Student: A tryptophan sits in a loop beside a lysine and an arginine at this site on NrdR, a bacterial transcriptional repressor. The binder is a helical minibinder of 83 residues.

Target: MRCPFCRSDNDRVIDSRAGDDGASIRRRRECLSCKKRFTTYERFERQFLAVVKKDGEKEPFDRDKIKRGLAKACWKRPVTEDDIEGVITTLETELYGAYESELPSGVLGARLMELLRHLDQVAYVRFASVYREFKDVRDFVDELEPILAESYRSQQGTKSTQSEGAAAPSDLS

Starting binder: GYRELARVKKEIMALMRKIAKENDRLKGFIEDTIEFMIYMDNSIDNLRIIFADVAAIAMKDGGNQELRDLLQRYFNVVVELAQ

In silico complex, binder last:
């Protein structure tokens, strides 16, 4: 690579180490022209990724928008910030690995729902109600009833400590 | 419109409070759902989340037909508002 000191493109790697949990490679390099040493990092280059909506409109893949949607679906669920971040990181790794520039919004939503289902089934159903935009109560119930029934049975088997201290929304109208 | 939304939300909350008195396993989830209905704004996404939670309560309460009927009215209002 081009030396940052003398700009000659003539160096050798003298040491290589994994960094960022194997996500990067840290290399110590020596310029063969000026003999100065420098460090470089090699990371996978993330391409710009567009989400193609059903109507053909495109928007950038926006992890912060996804994070806000997940947080809302997880309201008062036993789901941590780290759990949500893990879902987003998994999603990013899979989608950037499978798509070069564009992905259908349906693929994005389906994968998010699959990840959520394994994390928290109530959050999954909430997210599905927003994402799928069901046009009929019957379609919603038919698709999600087995999941809803299973989820609430599972929660009955664990004692849940509900915060009664959030009393600001008393039963006032 | 928004007047019908407010009316049907009030009816749903009243029925859910009645269910909570007689169904201890649903009480906590009902109370959380009512809190969401009171605190969160009436954005379409929030209204859809409420729908999901109320639908779950109706199914777990022996398929409570009165709650299902209210939920259908609620859904129709939400669909109208989303257009």
């Amino acid at each position: 690579m081009r030396c940052p000191f003398c700009r000659s493109d003539n160096d050798r790697v003298i040491d290589s180490r994994a960094g960022d949990d194997g996500a990067s490679i840290r290399r110590r390099r020596e310029c063969l022209s000026c003999k100065k040493r420098f460090t470089t990092y090699e990371r996978f280059e993330r391409q710009f990724l567009a989400v193609v909506k059903k109507d053909g409109e495109k928007e950038p893949f926006d992890r912060d928008k996804i994070k806000r949607g997940l947080a809302k679906a997880c309201w008062k669920r036993p789901v941590t910030e780290d759990d949500i971040e893990g879902v987003i990181t998994t999603l990013e790794t899979e989608l950037y690995g499978a798509y070069e520039s564009e992905l259908p919004s349906g693929v994005l939503g389906a994968r998010l729902m699959e990840l959520l289902r394994h994390l928290d089934q109530v959050a999954y159903v909430r997210f599905a109600s927003v994402y799928r935009e069901f046009k009929d109560v019957r379609d919603f119930v038919d698709e999600l009833e087995p999941i809803l029934a299973e989820s609430y049975r599972s929660q009955q088997g664990t004692k849940s400590t509900q915060s009664e201290g959030a009393a600001a929304p008393s039963d006032l109208s | 419109g928004y007047r019908e939304l407010a009316r049907v939300k009030k009816e749903i909350m009243a029925l859910m409070r009645k269910i909570a008195k007689e169904n201890d396993r649903l009480k906590g989830f009902i109370e959380d759902t009512i809190e969401f209905m009171i605190y969160m704004d009436n954005s379409i996404d929030n209204l859809r989340i409420i729908f999901a939670d109320v639908a779950a309560i109706a199914m777990k309460d022996g398929g409570n037909q009165e709650l299902r009927d209210l939920l259908q009215r609620y859904f129709n209002v939400v669909v109208e508002l989303a257009q």

Tutor: Every structure and binding effect we discuss is computed rather than measured.

Student: The first step is R48A, in binder helix 3. Arg48 lies against the target's Ser129, Val130 and Glu133, with a backbone hydrogen bond to Ser129. Is binding up, down, or flat?

Tutor: Far down in the prediction, so the start remains the current lead. Alanine keeps the bond and contact with Ser129 but cannot reach Val130 or Glu133, and the binder shifts. The long side chain probably helps seat this helix.

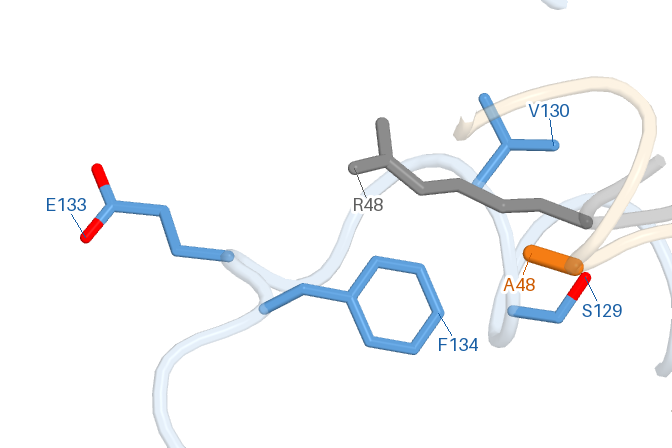
R48A, with the old side chain gray, the new one orange, and target Ser129, Val130, Glu133 and Phe134 blue. The close-ups each come from a single predicted structure, whose polar contacts are dashed; the discussion ignores those that don't recur across predictions.

Student: In F36D/F51G, binder Phe36 in helix 2 rests on target Trp75, and binder Phe51 in helix 3 on target Val137 and Phe140. Does losing both rings cost us anything?

Tutor: No, predicted binding gains, and this becomes the current lead. Asp36 forms a salt bridge with target Lys76, while Gly51 only grazes Phe140. The binder resettles, bringing its Ala56 and Met59 onto target Leu144 and its Leu71 onto Val137, though its Glu35 leaves Trp75 and its Phe75 leaves Val137. The charge pair or the new seating could be responsible, so neither change gets sole credit.

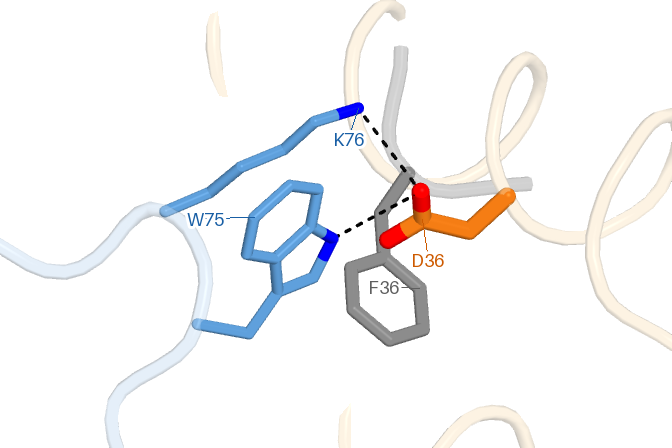
F36D beside target Trp75 and Lys76.

Student: Binder Phe29, in helix 2, touches target Val122. Tell me whether F29Q affects binding.

Tutor: It seems to: modelled binding weakens sharply. Gln29 leaves Val122 and only brushes target Leu172. Binder Lys60 gains a hydrogen bond to that leucine's backbone, but binder Ala56 loses target Leu144. A polar amide is probably a poor substitute for a ring against valine.

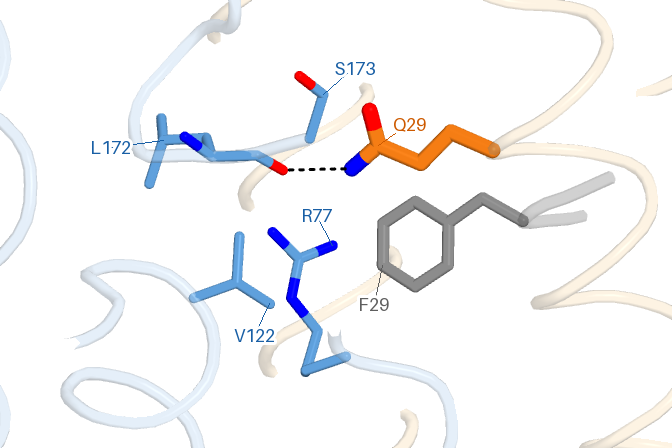
F29Q with target Arg77, Val122, Leu172 and Ser173.

Student: Binder Gln72, in helix 4, touches target Val137 and hydrogen-bonds to its backbone. Up, down, or flat after Q72F?

Tutor: Down, by a large predicted margin. Phenylalanine still touches Val137, but its ring cannot supply the hydrogen bond, which is the likely cost.

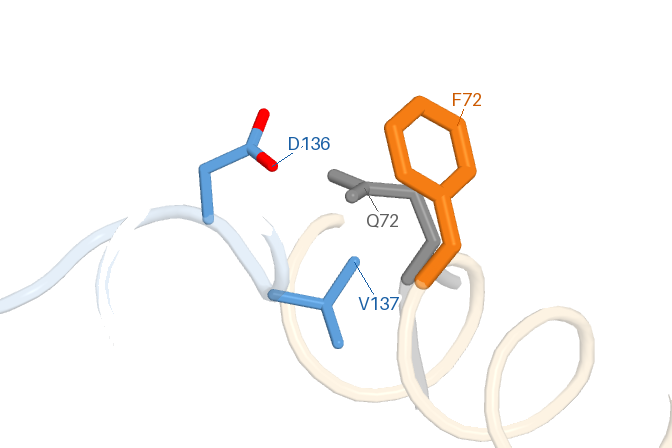
Q72F near target Asp136 and Val137.

Student: Q72H replaces that same glutamine, with its bond to Val137. Does it cost us anything?

Tutor: No cost; computed binding holds, and the current lead keeps Gln72. Histidine hydrogen-bonds to target Asp136 instead. Together, the two variants suggest that this position needs a polar link to the target, with some freedom in the partner.

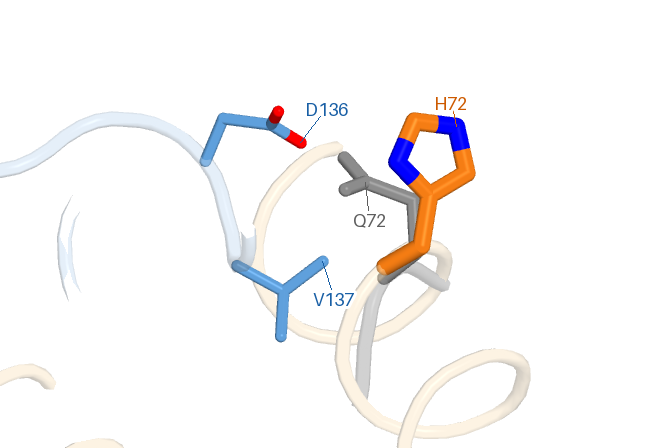
Q72H near target Asp136 and Val137.

Student: Binder Asp32, in helix 2, lies against target Lys76. Does D32E affect binding?

Tutor: It seems to: predicted binding weakens. Glutamate keeps the charge and the Lys76 contact, while binder Ala56 loses target Leu144. The extra length might nudge the binder, but the local contacts don't explain the drop.

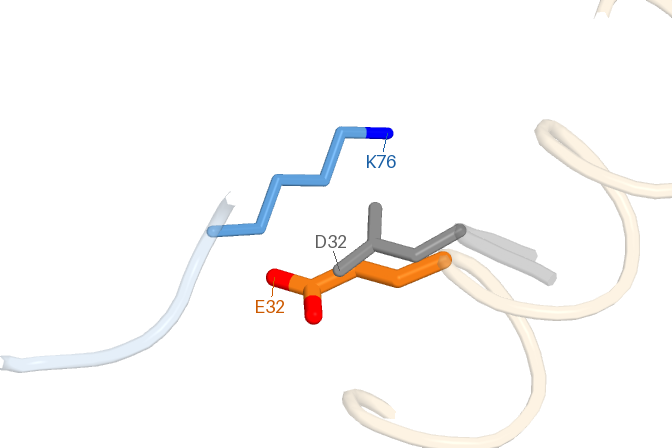
D32E beside target Lys76.

Student: Binder Ala56, in helix 3, touches target Leu144. Which way does binding go after A56I?

Tutor: Up, by the prediction, and Ile56 joins the current lead. It keeps Leu144 and also reaches the target's Val122, Val125 and Leu172. The larger branched side chain probably fills hydrophobic space that alanine leaves empty.

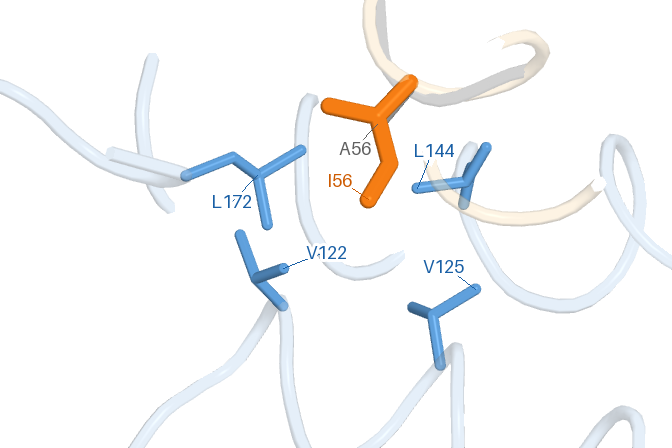
A56I among target Val122, Val125, Leu144 and Leu172.

Student: Binder Asp36 now hydrogen-bonds to target Trp75 and pairs with Lys76, while binder Ala52, in helix 3, sits against target Val125, Arg126 and Phe140. Does D36L/A52V cost us anything?

Tutor: Yes, modelled binding falls. Leu36 touches Trp75 but gives up both polar links, and Val52 finds no new partners. Binder Asp32 gains a salt bridge to Lys76, yet binder Phe29 leaves target Val122, and the bonds from Arg48 to target Ser129 and Gln72 to target Val137 disappear. Lost charge or crowding by valine could each contribute; this step cannot separate them.

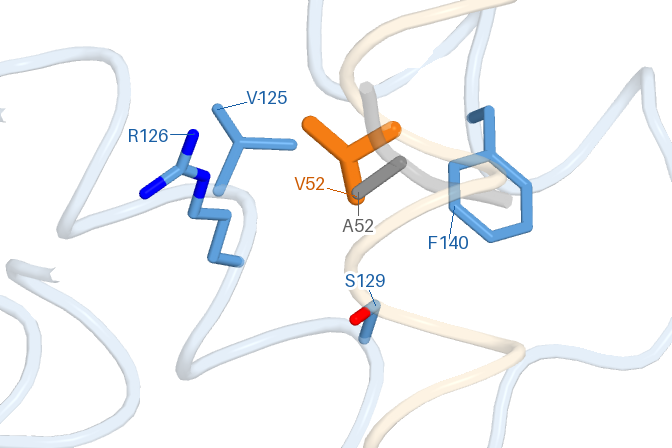
A52V with target Val125, Arg126, Ser129 and Phe140.

Student: Binder Ala55, also in helix 3, rests on target Phe140. Tell me whether A55L affects binding.

Tutor: It seems to: binding is expected to weaken. Leucine keeps Phe140 and adds target Val141 and Leu144, but binder Met59 loses Val141, and binder Arg48 loses a hydrogen bond to the backbone of target Phe134. Leucine may be competing for space that Met59 already fills.

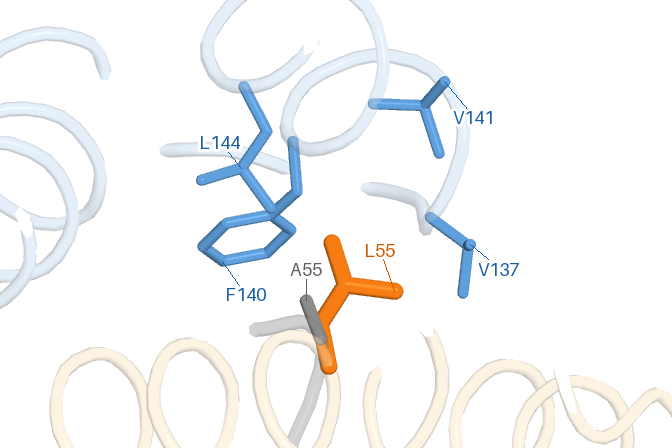
A55L among target Val137, Phe140, Val141 and Leu144.

Student: Binder Arg68, in helix 4, touches target Val137. Up, down, or flat after R68L?

Tutor: Flat in the prediction, so Arg68 stays. Leucine touches the same valine, suggesting that the contact doesn't depend on a charge.

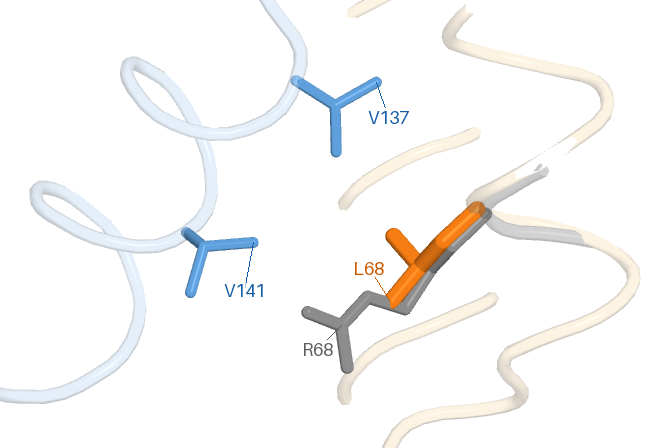
R68L near target Val137 and Val141.

Student: Binder Lys60, in helix 3, lies against target Leu172. Is there a cost to K60W?

Tutor: No cost; predicted binding holds, and the current lead is unchanged. Tryptophan keeps Leu172 and adds target Leu148, while binder Arg48 loses its bond to target Phe134. Covering more hydrophobic surface here apparently brings no net benefit.

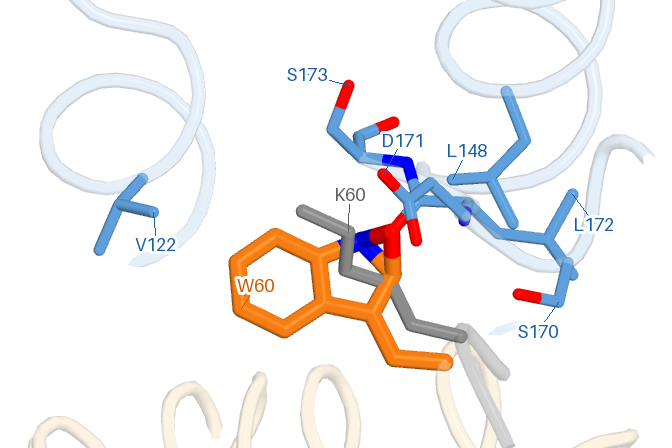
K60W with nearby target residues including Val122, Leu148 and Leu172.

Student: Back at binder Arg68 and its contact with target Val137, does R68Q affect binding?

Tutor: It doesn't appear to in the model, and Arg68 stays again. Glutamine also touches Val137. Charged, hydrophobic and neutral polar side chains all fare alike, so the position looks tolerant.

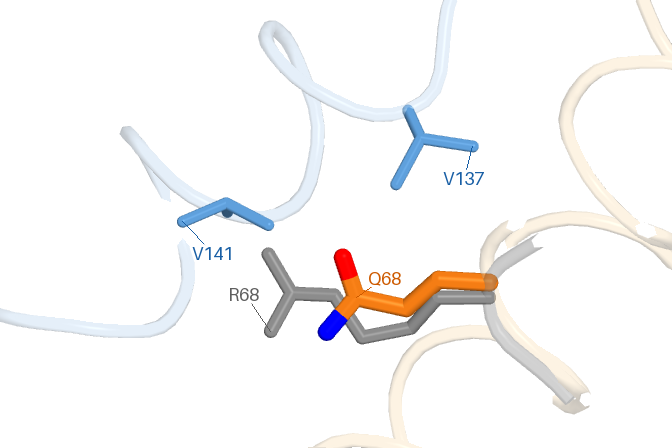
R68Q near target Val137 and Val141.

Student: D36E/R48Y changes binder Asp36, linked to target Trp75 and Lys76, and binder Arg48, which spans target Ser129, Val130, Glu133 and Phe134. Up, down, or flat?

Tutor: Down, as computed. Glu36 touches Trp75 but pairs with target Arg126 instead of Lys76. Tyr48 keeps Val130 and Glu133 without the hydrogen bonds to Ser129 and Phe134, and binder Ile49 loses Val130. That fits the preference for arginine suggested by R48A, though either change could be at fault.

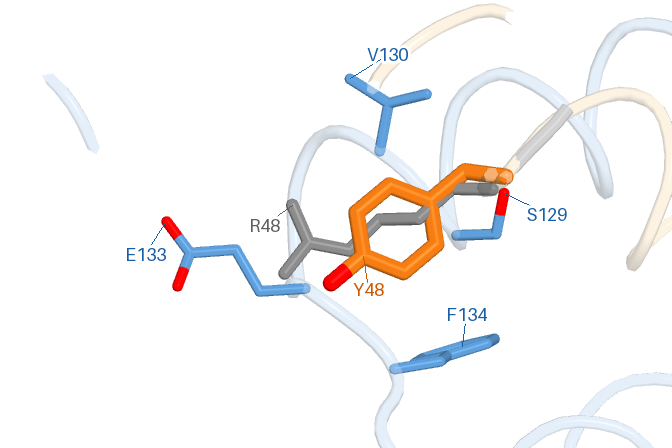
R48Y beside target Ser129, Val130, Glu133 and Phe134.

Student: Binder Met13, in helix 1, has no consistent contact with the target. Does M13R cost us anything?

Tutor: No, expected binding holds, and the current lead keeps methionine. Arginine makes no lasting contact either, which probably explains the indifference. Binder Asp36 settles against target Lys76, to no evident advantage.

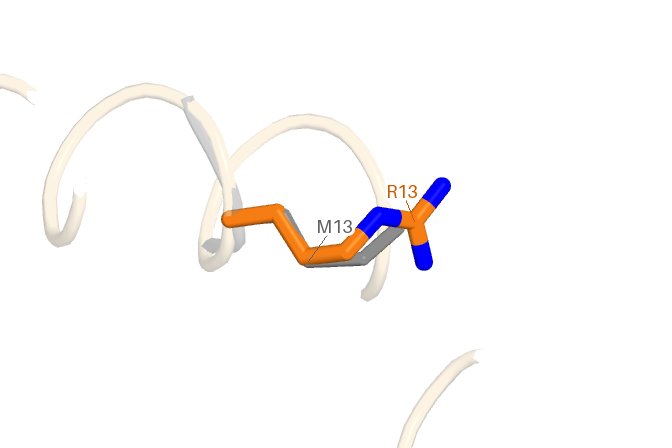
M13R, with no target residue close enough to be drawn.

Student: Binder Phe75, in helix 4, touches target Lys135 and Phe140. Tell me whether F75V affects binding.

Tutor: It seems to: predicted binding improves, making this the current lead. Valine keeps Lys135 and trades Phe140 for target Asp136. Hydrogen bonds from binder Asn46 to target Lys72 and from binder Arg48 to target Phe134 are lost, so neither looks essential. A smaller side chain may sit more easily against this loop, but the contacts alone don't explain the gain.

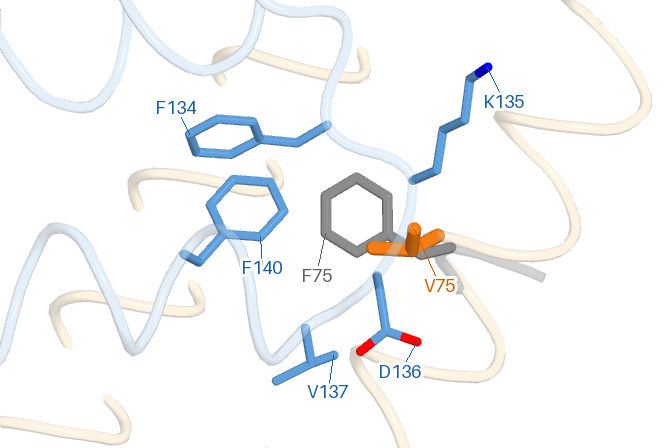
F75V with target Phe134, Lys135, Asp136, Val137 and Phe140.

Student: Which design comes out best overall?

Tutor: The one carrying F36D/F51G/A56I/F75V. Its predicted binding is far better than the start's, and its interface is modelled with confidence.

Final binder: GYRELARVKKEIMALMRKIAKENDRLKGFIEDTIEDMIYMDNSIDNLRIIGADVAIIAMKDGGNQELRDLLQRYVNVVVELAQ

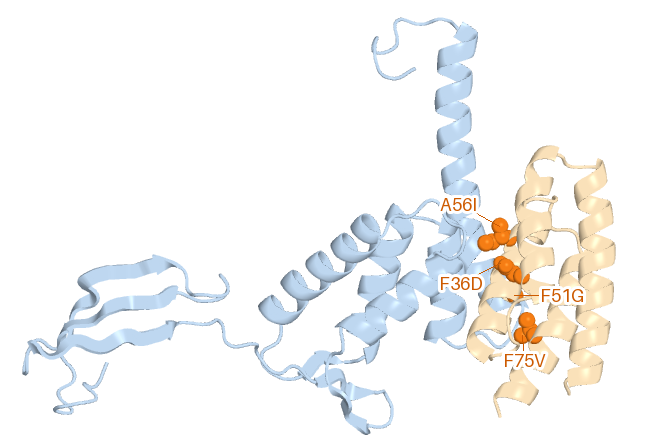
The final complex, with the target pale blue, the binder pale orange, and side chains that differ from the start as orange spheres.

Student: So what does this target want from a binder?

Tutor: The predictions favor a hydrophobic center, with binder Phe29 and Ile56 on target Val122, and binder Ile56 and Met59 on target Leu144. Nearby they favor small residues: binder Ala55 and, less certainly because they change only in pairs, Ala52 and Gly51. Valine suits binder position 75 better than phenylalanine does.

Around that center they favor binder Arg48 stretched across target Ser129, Val130 and Glu133, a hydrogen-bonding side chain at binder position 72, and short acidic side chains at binder position 32 and probably 36, facing target Lys76. Binder positions 13, 60 and 68 tolerate the changes tried. In the binder, the predictions argue against trimming Arg48 to alanine, making position 29 polar, removing the hydrogen bond at 72, or adding bulk at 55.